# An antibody Fv against an alphaproteobacterial 1,4-alpha-glucan branching enzyme

The binder covered a surface of strands and loops, edged by a helix, where hydrophobic side chains lay beside charged ones. This surface belonged to a 1,4-alpha-glucan branching enzyme from Alphaproteobacteria, and the sequence used may represent one domain of it. All structures and outcomes described here were computed predictions, unverified by measurement.

Target sequence: MSASKTTTDHDTIRKWAESRDGHPARVKGASNGGLLRIDFGKPEERLEEISWEDFFRIFDENKLAFLFQDRTAEGKVSRFFKFIDRD

Starting binder: VH: EVQLVESGGGLVKPGGSLRLSCAASGFTFSDYAMHWVRQTPEKRLEWVATISWDSEFKYFPDSVKGRFTISRDNAKNSLYLQMNSLRAEDTAVYYCARDEDEYNYSLDFAMGVWGQGTTVTVSS VL: DIVMTQTPLSLSVTPGQPASISCKSSQRGNALLLSMSLNWYLQKPGQSPQLLIYYAYSRASGVPDRFSGSGSGTDFTLKISRVEAEDVGVYYCMQSLHVPFTFGGGTKVEIK

Numbering ran sequentially along each chain rather than following an antibody scheme. Each candidate was compared with the parent sequence, meaning the best design up to that point.

## Heavy-chain loops and nearby light-chain contacts

With isoleucine in place of heavy-chain Phe57 and tyrosine in place of heavy-chain Glu102, predicted interaction with the target was about the same. In CDR-H2, isoleucine rested against target Phe80 as phenylalanine had. In CDR-H3, position 102 traded a salt bridge to target Lys42 for packing and a backbone hydrogen bond with target Glu44, possibly an even exchange.

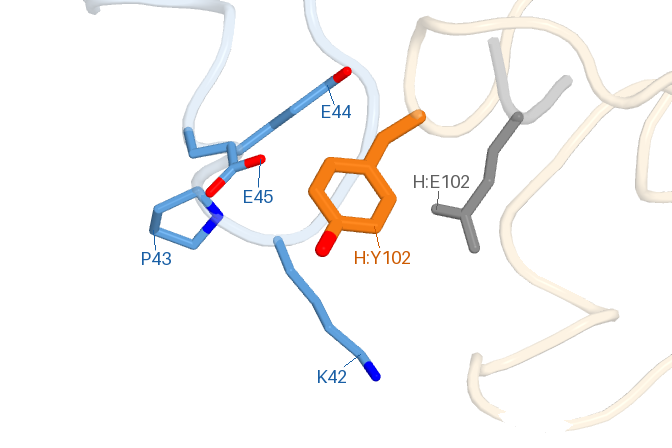
Tyrosine in place of heavy-chain Glu102, with the old side chain gray, the new one orange and target residues, including Lys42 and Glu44, blue. Throughout, dashed lines are the polar contacts of just the one model drawn; only those that persist from model to model count as bonds in the text.

The next candidate modelled aspartate in place of heavy-chain Thr28 and tyrosine in place of heavy-chain Glu56, and it appeared to leave binding unaffected. Position 28, in CDR-H1, made no lasting contact either way. Position 56 merely switched its packing from target Thr72 to target Ser2.

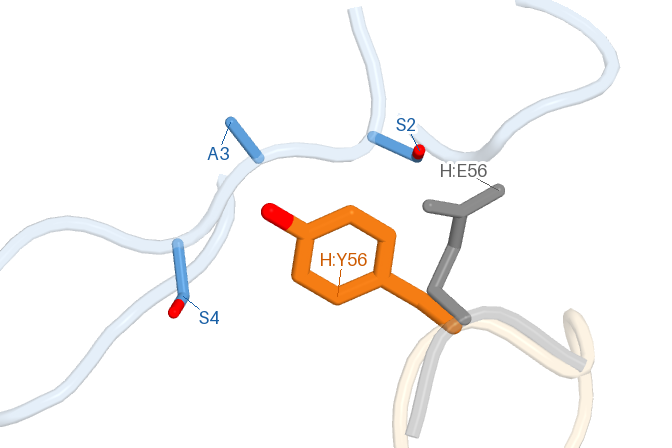
Tyrosine in place of heavy-chain Glu56 near target Ser2, Ala3 and Ser4, with the old binder laid onto the new pose.

Isoleucine in place of heavy-chain Ser106, with aspartate in place of light-chain Leu97, weakened predicted binding. The serine had only grazed target Phe81, while the leucine, in CDR-L3, had hydrogen-bonded through its backbone to target Lys82. The candidate could not be placed reliably on the target, so neither change could be singled out.

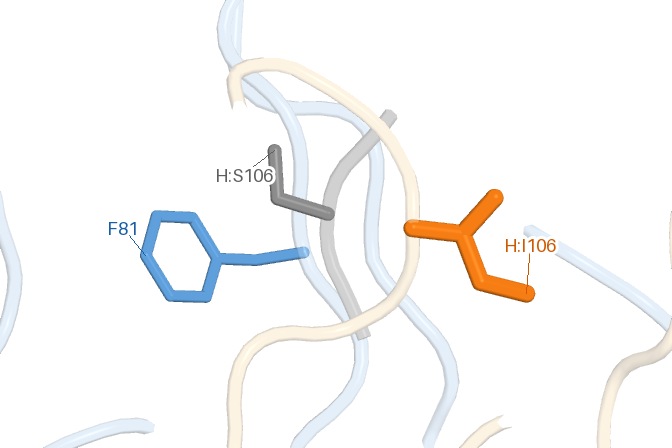
Isoleucine in place of heavy-chain Ser106 beside target Phe81, with the candidate laid onto the earlier design's pose.

Histidine in place of heavy-chain Asp101 and lysine in place of light-chain Asn30 left predicted binding on par with the parent sequence. Histidine packed against target Glu44 and Arg46, giving up salt bridges to target Arg37 and Arg46 but perhaps relieving repulsion from that glutamate. Lysine, in CDR-L1, lost the asparagine's hydrogen bonds to target Asp85 and the target Asn62 backbone.

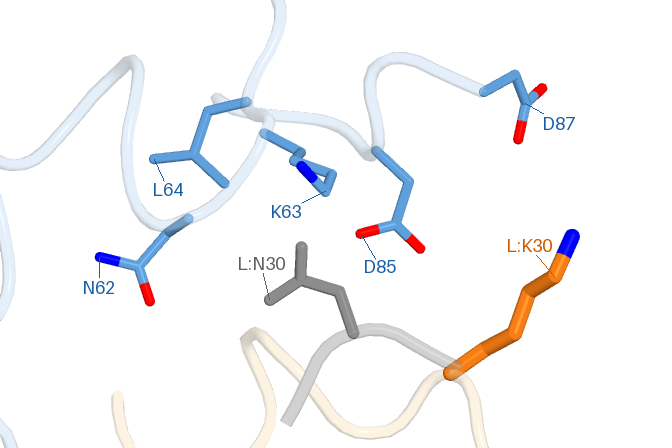
Lysine in place of light-chain Asn30 near target Asn62 and Asp85.

With glycine in place of heavy-chain Glu56 and isoleucine in place of heavy-chain Phe57, the computed interaction was essentially unaffected. Glycine gave up the contact with target Thr72, while isoleucine again met target Phe80, suggesting that position 57 did not need an aromatic ring.

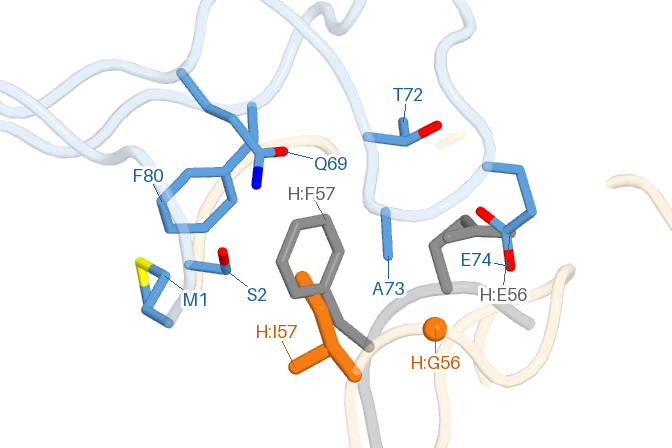
Glycine and isoleucine in place of heavy-chain Glu56 and Phe57, near target Thr72 and Phe80.

Glycine in place of heavy-chain Asp101 and proline in place of heavy-chain Leu107 were modelled together and appeared to leave binding much the same. The aspartate's salt bridges and the leucine's packing against target Lys82 disappeared. The binder shifted, and a new hydrogen bond from heavy-chain Ser106 to the target Phe81 backbone may have compensated.

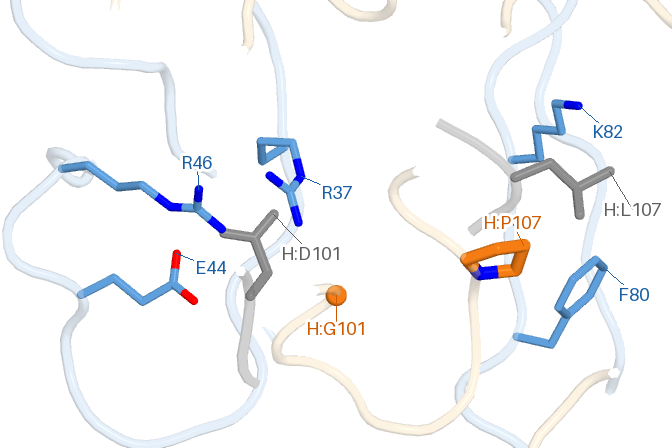
Glycine and proline in place of heavy-chain Asp101 and Leu107, with target Arg37, Arg46, Phe80 and Lys82.

## CDR-L1 and the hydrophobic patch

Aspartate in place of light-chain Leu33, with leucine in place of light-chain Ser58, weakened predicted binding. The original leucine had lain against target Leu64, Phe83, Ile84 and Asp85, whereas the serine had only skimmed target Val27 and Lys28. No dependable pose emerged. Burying a carboxylate among hydrophobic residues and beside another acid was a plausible cause, though the changes were not separated.

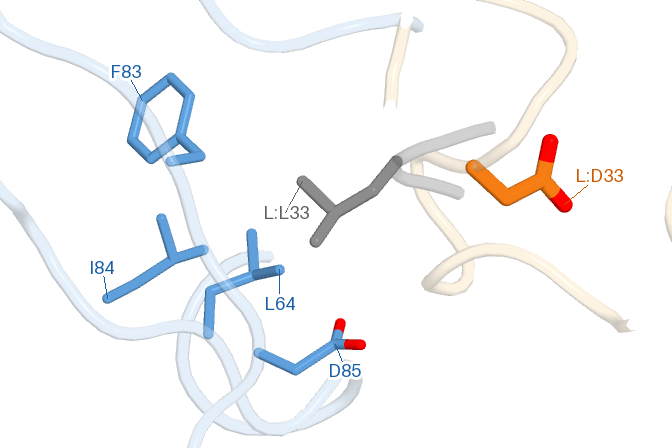
Aspartate in place of light-chain Leu33, with target Leu64, Phe83, Ile84 and Asp85.

Isoleucine in place of heavy-chain Phe57 and aspartate in place of light-chain Leu32 were predicted to make the binder inferior to the parent sequence. The leucine had covered target Leu35 and Asn62, and the new binding geometry was uncertain. Because earlier candidates had tolerated the isoleucine, suspicion fell on putting a charge against a nonpolar surface.

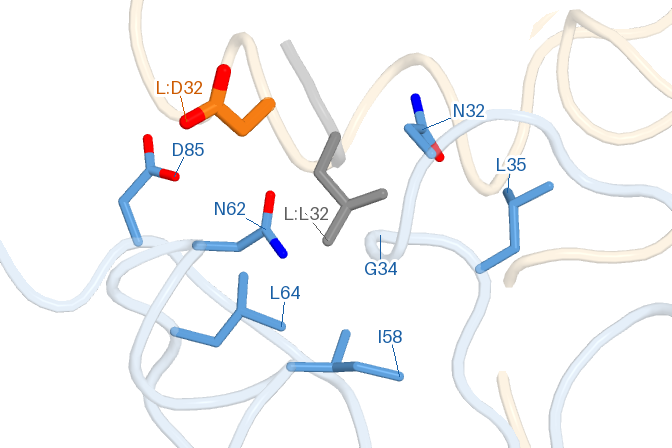
Aspartate in place of light-chain Leu32 near target Leu35, Ile58 and Asn62.

## The heavy-chain rim and CDR-H3

With tyrosine in place of heavy-chain Asp31 and isoleucine in place of heavy-chain Tyr59, predicted interaction was neither favoured nor disfavoured. Marginal contacts with target Lys42 and Phe80, respectively, were lost. The pose moved, bringing heavy-chain Ser52 and Trp53 against target Phe80.

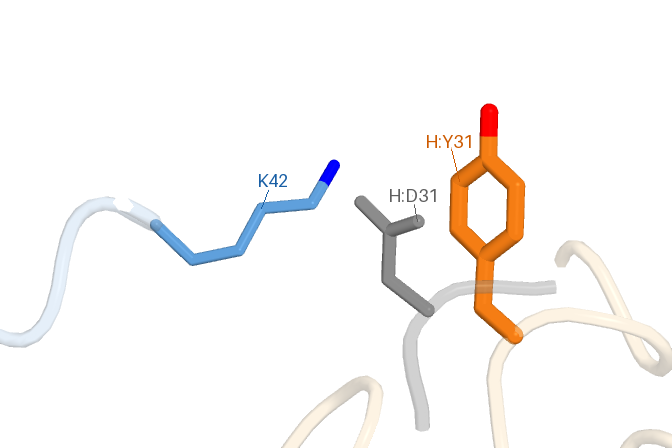
Tyrosine in place of heavy-chain Asp31, with target Lys42.

Another candidate modelled aspartate in place of heavy-chain Glu102 and lysine in place of heavy-chain Tyr103, with little apparent effect on binding. The shorter acid lost the bridge to target Lys42 and sat near the like charge of target Glu44, while lysine scarcely reached target Arg79. A new salt bridge between heavy-chain Asp108 and target Arg37 may have offset the loss.

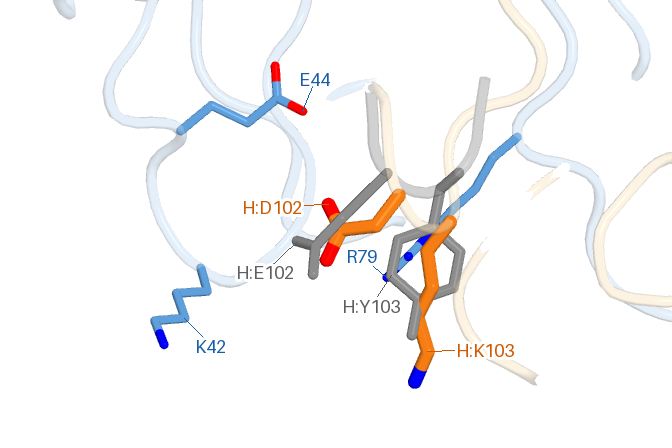
Aspartate and lysine in place of heavy-chain Glu102 and Tyr103, with target Lys42, Glu44 and Arg79.

Glutamate in place of heavy-chain Asp101, with arginine in place of heavy-chain Asn104, left predicted binding about unchanged. Glutamate kept the bridge to target Arg37 but not to target Arg46. Where asparagine had made little contact, arginine packed against target Phe80 and hydrogen-bonded to the target Phe81 backbone. The starting design remained the parent sequence.

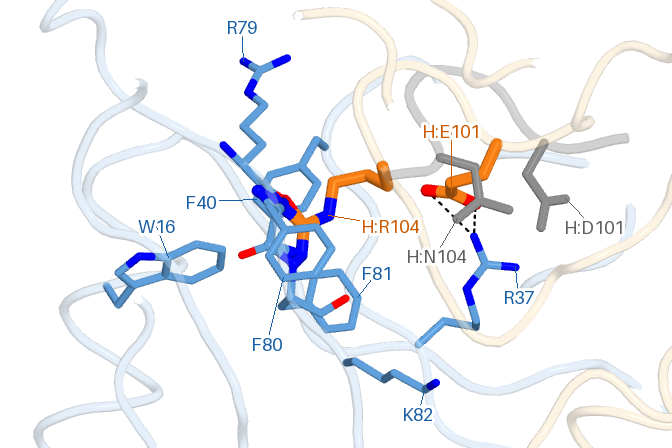
Glutamate and arginine in place of heavy-chain Asp101 and Asn104, with target Arg37, Phe80 and Phe81.

## CDR-L2 and the surface around target Val27 and Arg46

Glycine in place of heavy-chain Leu107 and phenylalanine in place of light-chain Ser58 made predicted binding far superior to that of the parent sequence. The ring reached target Arg46, whose flat guanidinium group suits aromatic packing.

Glycine gave up most contact with target Lys82, but its flexibility may have let CDR-H3 resettle. Heavy-chain Tyr105 moved from target Phe80 to target Phe40 and formed a backbone-to-backbone hydrogen bond with target Phe81. Heavy-chain Glu56 also gained a hydrogen bond to target Gln69. The credit could not be divided, and both changes were carried forward.

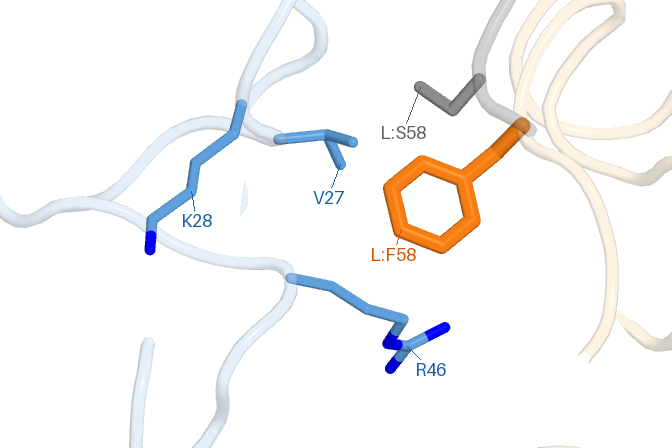
Phenylalanine in place of light-chain Ser58, with target Val27, Lys28 and Arg46.

With tryptophan in place of light-chain Tyr55 and tyrosine in place of light-chain Phe58, predicted interaction was favoured. Tryptophan lost a hydrogen bond to target Arg37, but kept the packing against target Val27, Leu35 and Arg37 and extended it to target Arg46. The new tyrosine spanned target Val27 as well as Arg46. Broader aromatic cover probably helped, and this candidate became the parent sequence.

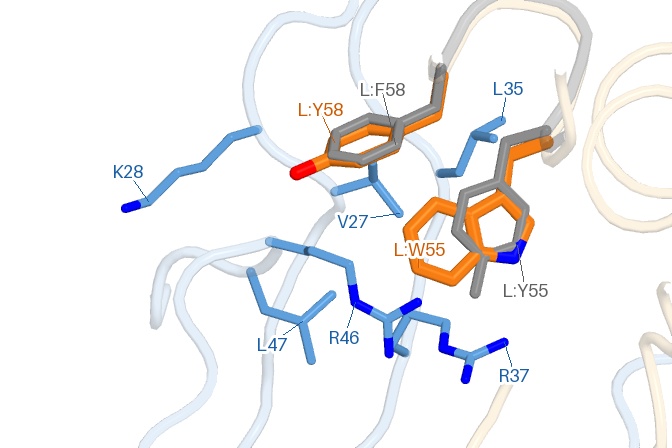
Tryptophan and tyrosine in place of light-chain Tyr55 and Phe58, with target Val27, Leu35, Arg37 and Arg46.

Tyrosine in place of light-chain Trp55 and serine in place of light-chain Tyr58 were modelled next and appeared to impair binding. Restoring these starting residues recovered the hydrogen bond from position 55 to target Arg37, but thinned the packing over target Val27, Leu35 and Arg46. Heavy-chain Gly107 was still present, so the light-chain pair evidently made its own contribution.

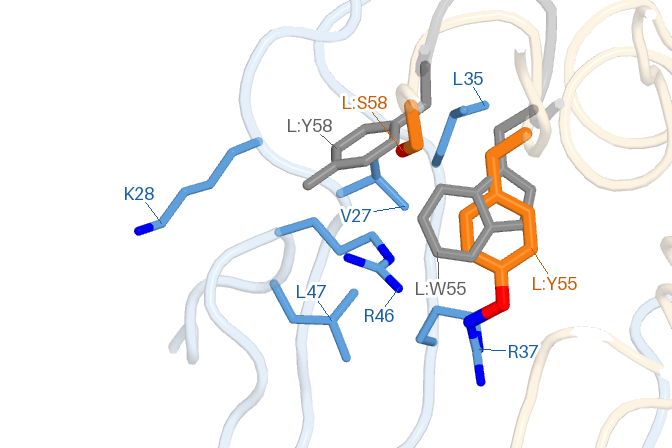
Tyrosine and serine in place of light-chain Trp55 and Tyr58, with target Val27, Leu35, Arg37 and Arg46.

## Hydrogen bonds from the light-chain framework, CDR-L1 and CDR-H3

Tyrosine in place of heavy-chain Glu100, with glutamine in place of light-chain Tyr54, left computed binding about unchanged. Position 100 stayed at the fringe of target Arg46, and glutamine preserved the framework tyrosine's hydrogen bond to that arginine. Neither change was kept.

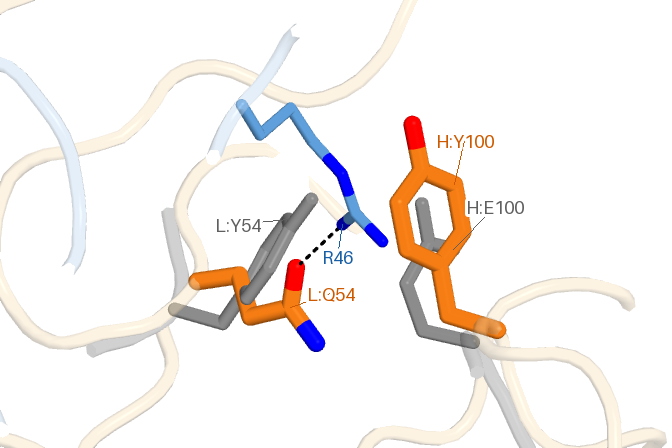
Glutamine in place of light-chain Tyr54 and tyrosine in place of heavy-chain Glu100, beside target Arg46.

Glutamate in place of light-chain Asn30 and tyrosine in place of light-chain Trp55 made predicted binding far inferior to that of the parent sequence. Glutamate lost the asparagine's hydrogen bonds and lay against target Asp85. Since lysine had been tolerated here, charge repulsion seemed likelier than the missing bonds to matter. Tyrosine reached the same target residues as tryptophan, though its smaller ring may also have contributed.

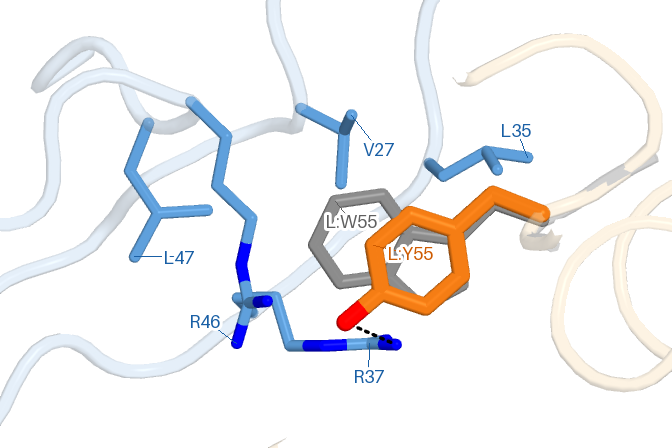
Tyrosine in place of light-chain Trp55, with target Val27, Leu35, Arg37 and Arg46.

With isoleucine in place of heavy-chain Tyr59 and asparagine in place of light-chain Tyr54, predicted interaction was strongly disfavoured. Asparagine seemed too short for the hydrogen bond to target Arg46 that tyrosine and glutamine had made. The isoleucine had been tolerated earlier but could not be cleared, because nearby heavy-chain Glu56 lost its hold on target Gln69, Thr72 and Ala73.

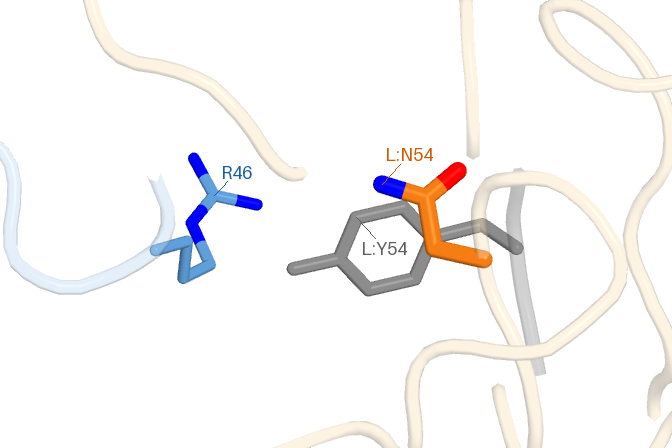
Asparagine in place of light-chain Tyr54 beside target Arg46.

Valine in place of heavy-chain Tyr105 and lysine in place of light-chain Asn30 were modelled together and appeared to impair binding greatly. Valine met only target Phe80, losing the packing against target Phe40, Arg79 and Phe81 and the backbone pairing with the last of these. Lysine again lacked the asparagine's hydrogen bonds. That had been tolerated in an earlier background, making valine the likelier cause.

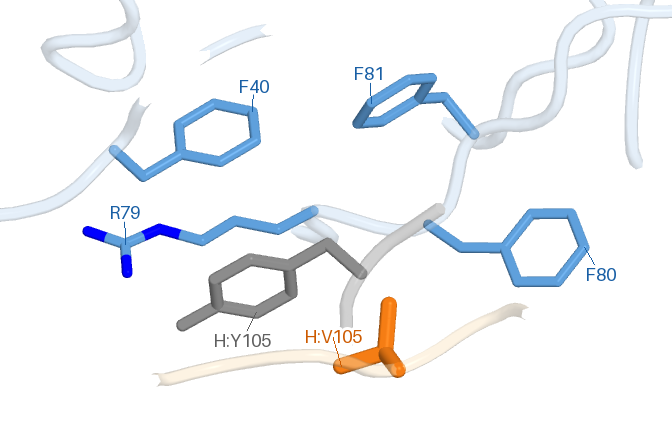
Valine in place of heavy-chain Tyr105, with target Phe40, Arg79, Phe80 and Phe81.

## The whole interface

The best design carried glycine in place of heavy-chain Leu107, tryptophan in place of light-chain Tyr55 and tyrosine in place of light-chain Ser58. Its predicted binding was far better than the starting design's, and its interface was modelled with confidence.

Final binder: VH: EVQLVESGGGLVKPGGSLRLSCAASGFTFSDYAMHWVRQTPEKRLEWVATISWDSEFKYFPDSVKGRFTISRDNAKNSLYLQMNSLRAEDTAVYYCARDEDEYNYSGDFAMGVWGQGTTVTVSS VL: DIVMTQTPLSLSVTPGQPASISCKSSQRGNALLLSMSLNWYLQKPGQSPQLLIYWAYYRASGVPDRFSGSGSGTDFTLKISRVEAEDVGVYYCMQSLHVPFTFGGGTKVEIK

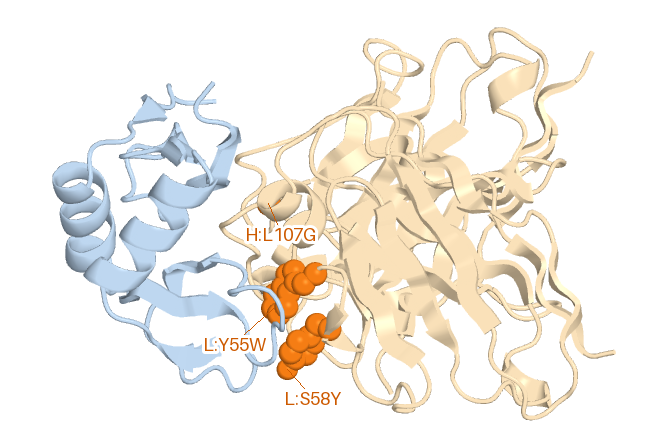
The whole final complex, with the target pale blue, the binder pale orange and side chains that differ from the start as orange spheres.

The predictions favoured large aromatic side chains at light-chain positions 55 and 58, together covering target Val27, Leu35, Arg37 and Arg46. They also favoured keeping light-chain Leu32 and Leu33 on the hydrophobic patch around target Leu35, Leu64 and Phe83. Light-chain position 54 appeared to need enough reach to hydrogen-bond with target Arg46, as tyrosine and glutamine did. In CDR-H3, the preferred arrangement set heavy-chain Tyr105 against target Phe40, Arg79 and Phe81, with glycine at heavy-chain position 107. Heavy-chain positions 56, 57, 101 and 102 were more permissive, at least in the starting design.

Because changes came in pairs, the warnings remained inferences. The predictions argued against acids at light-chain positions 30, 32 and 33, against small side chains at heavy-chain position 105 or light-chain positions 54 and 58, and against combining isoleucine at heavy-chain position 106 with aspartate at light-chain position 97.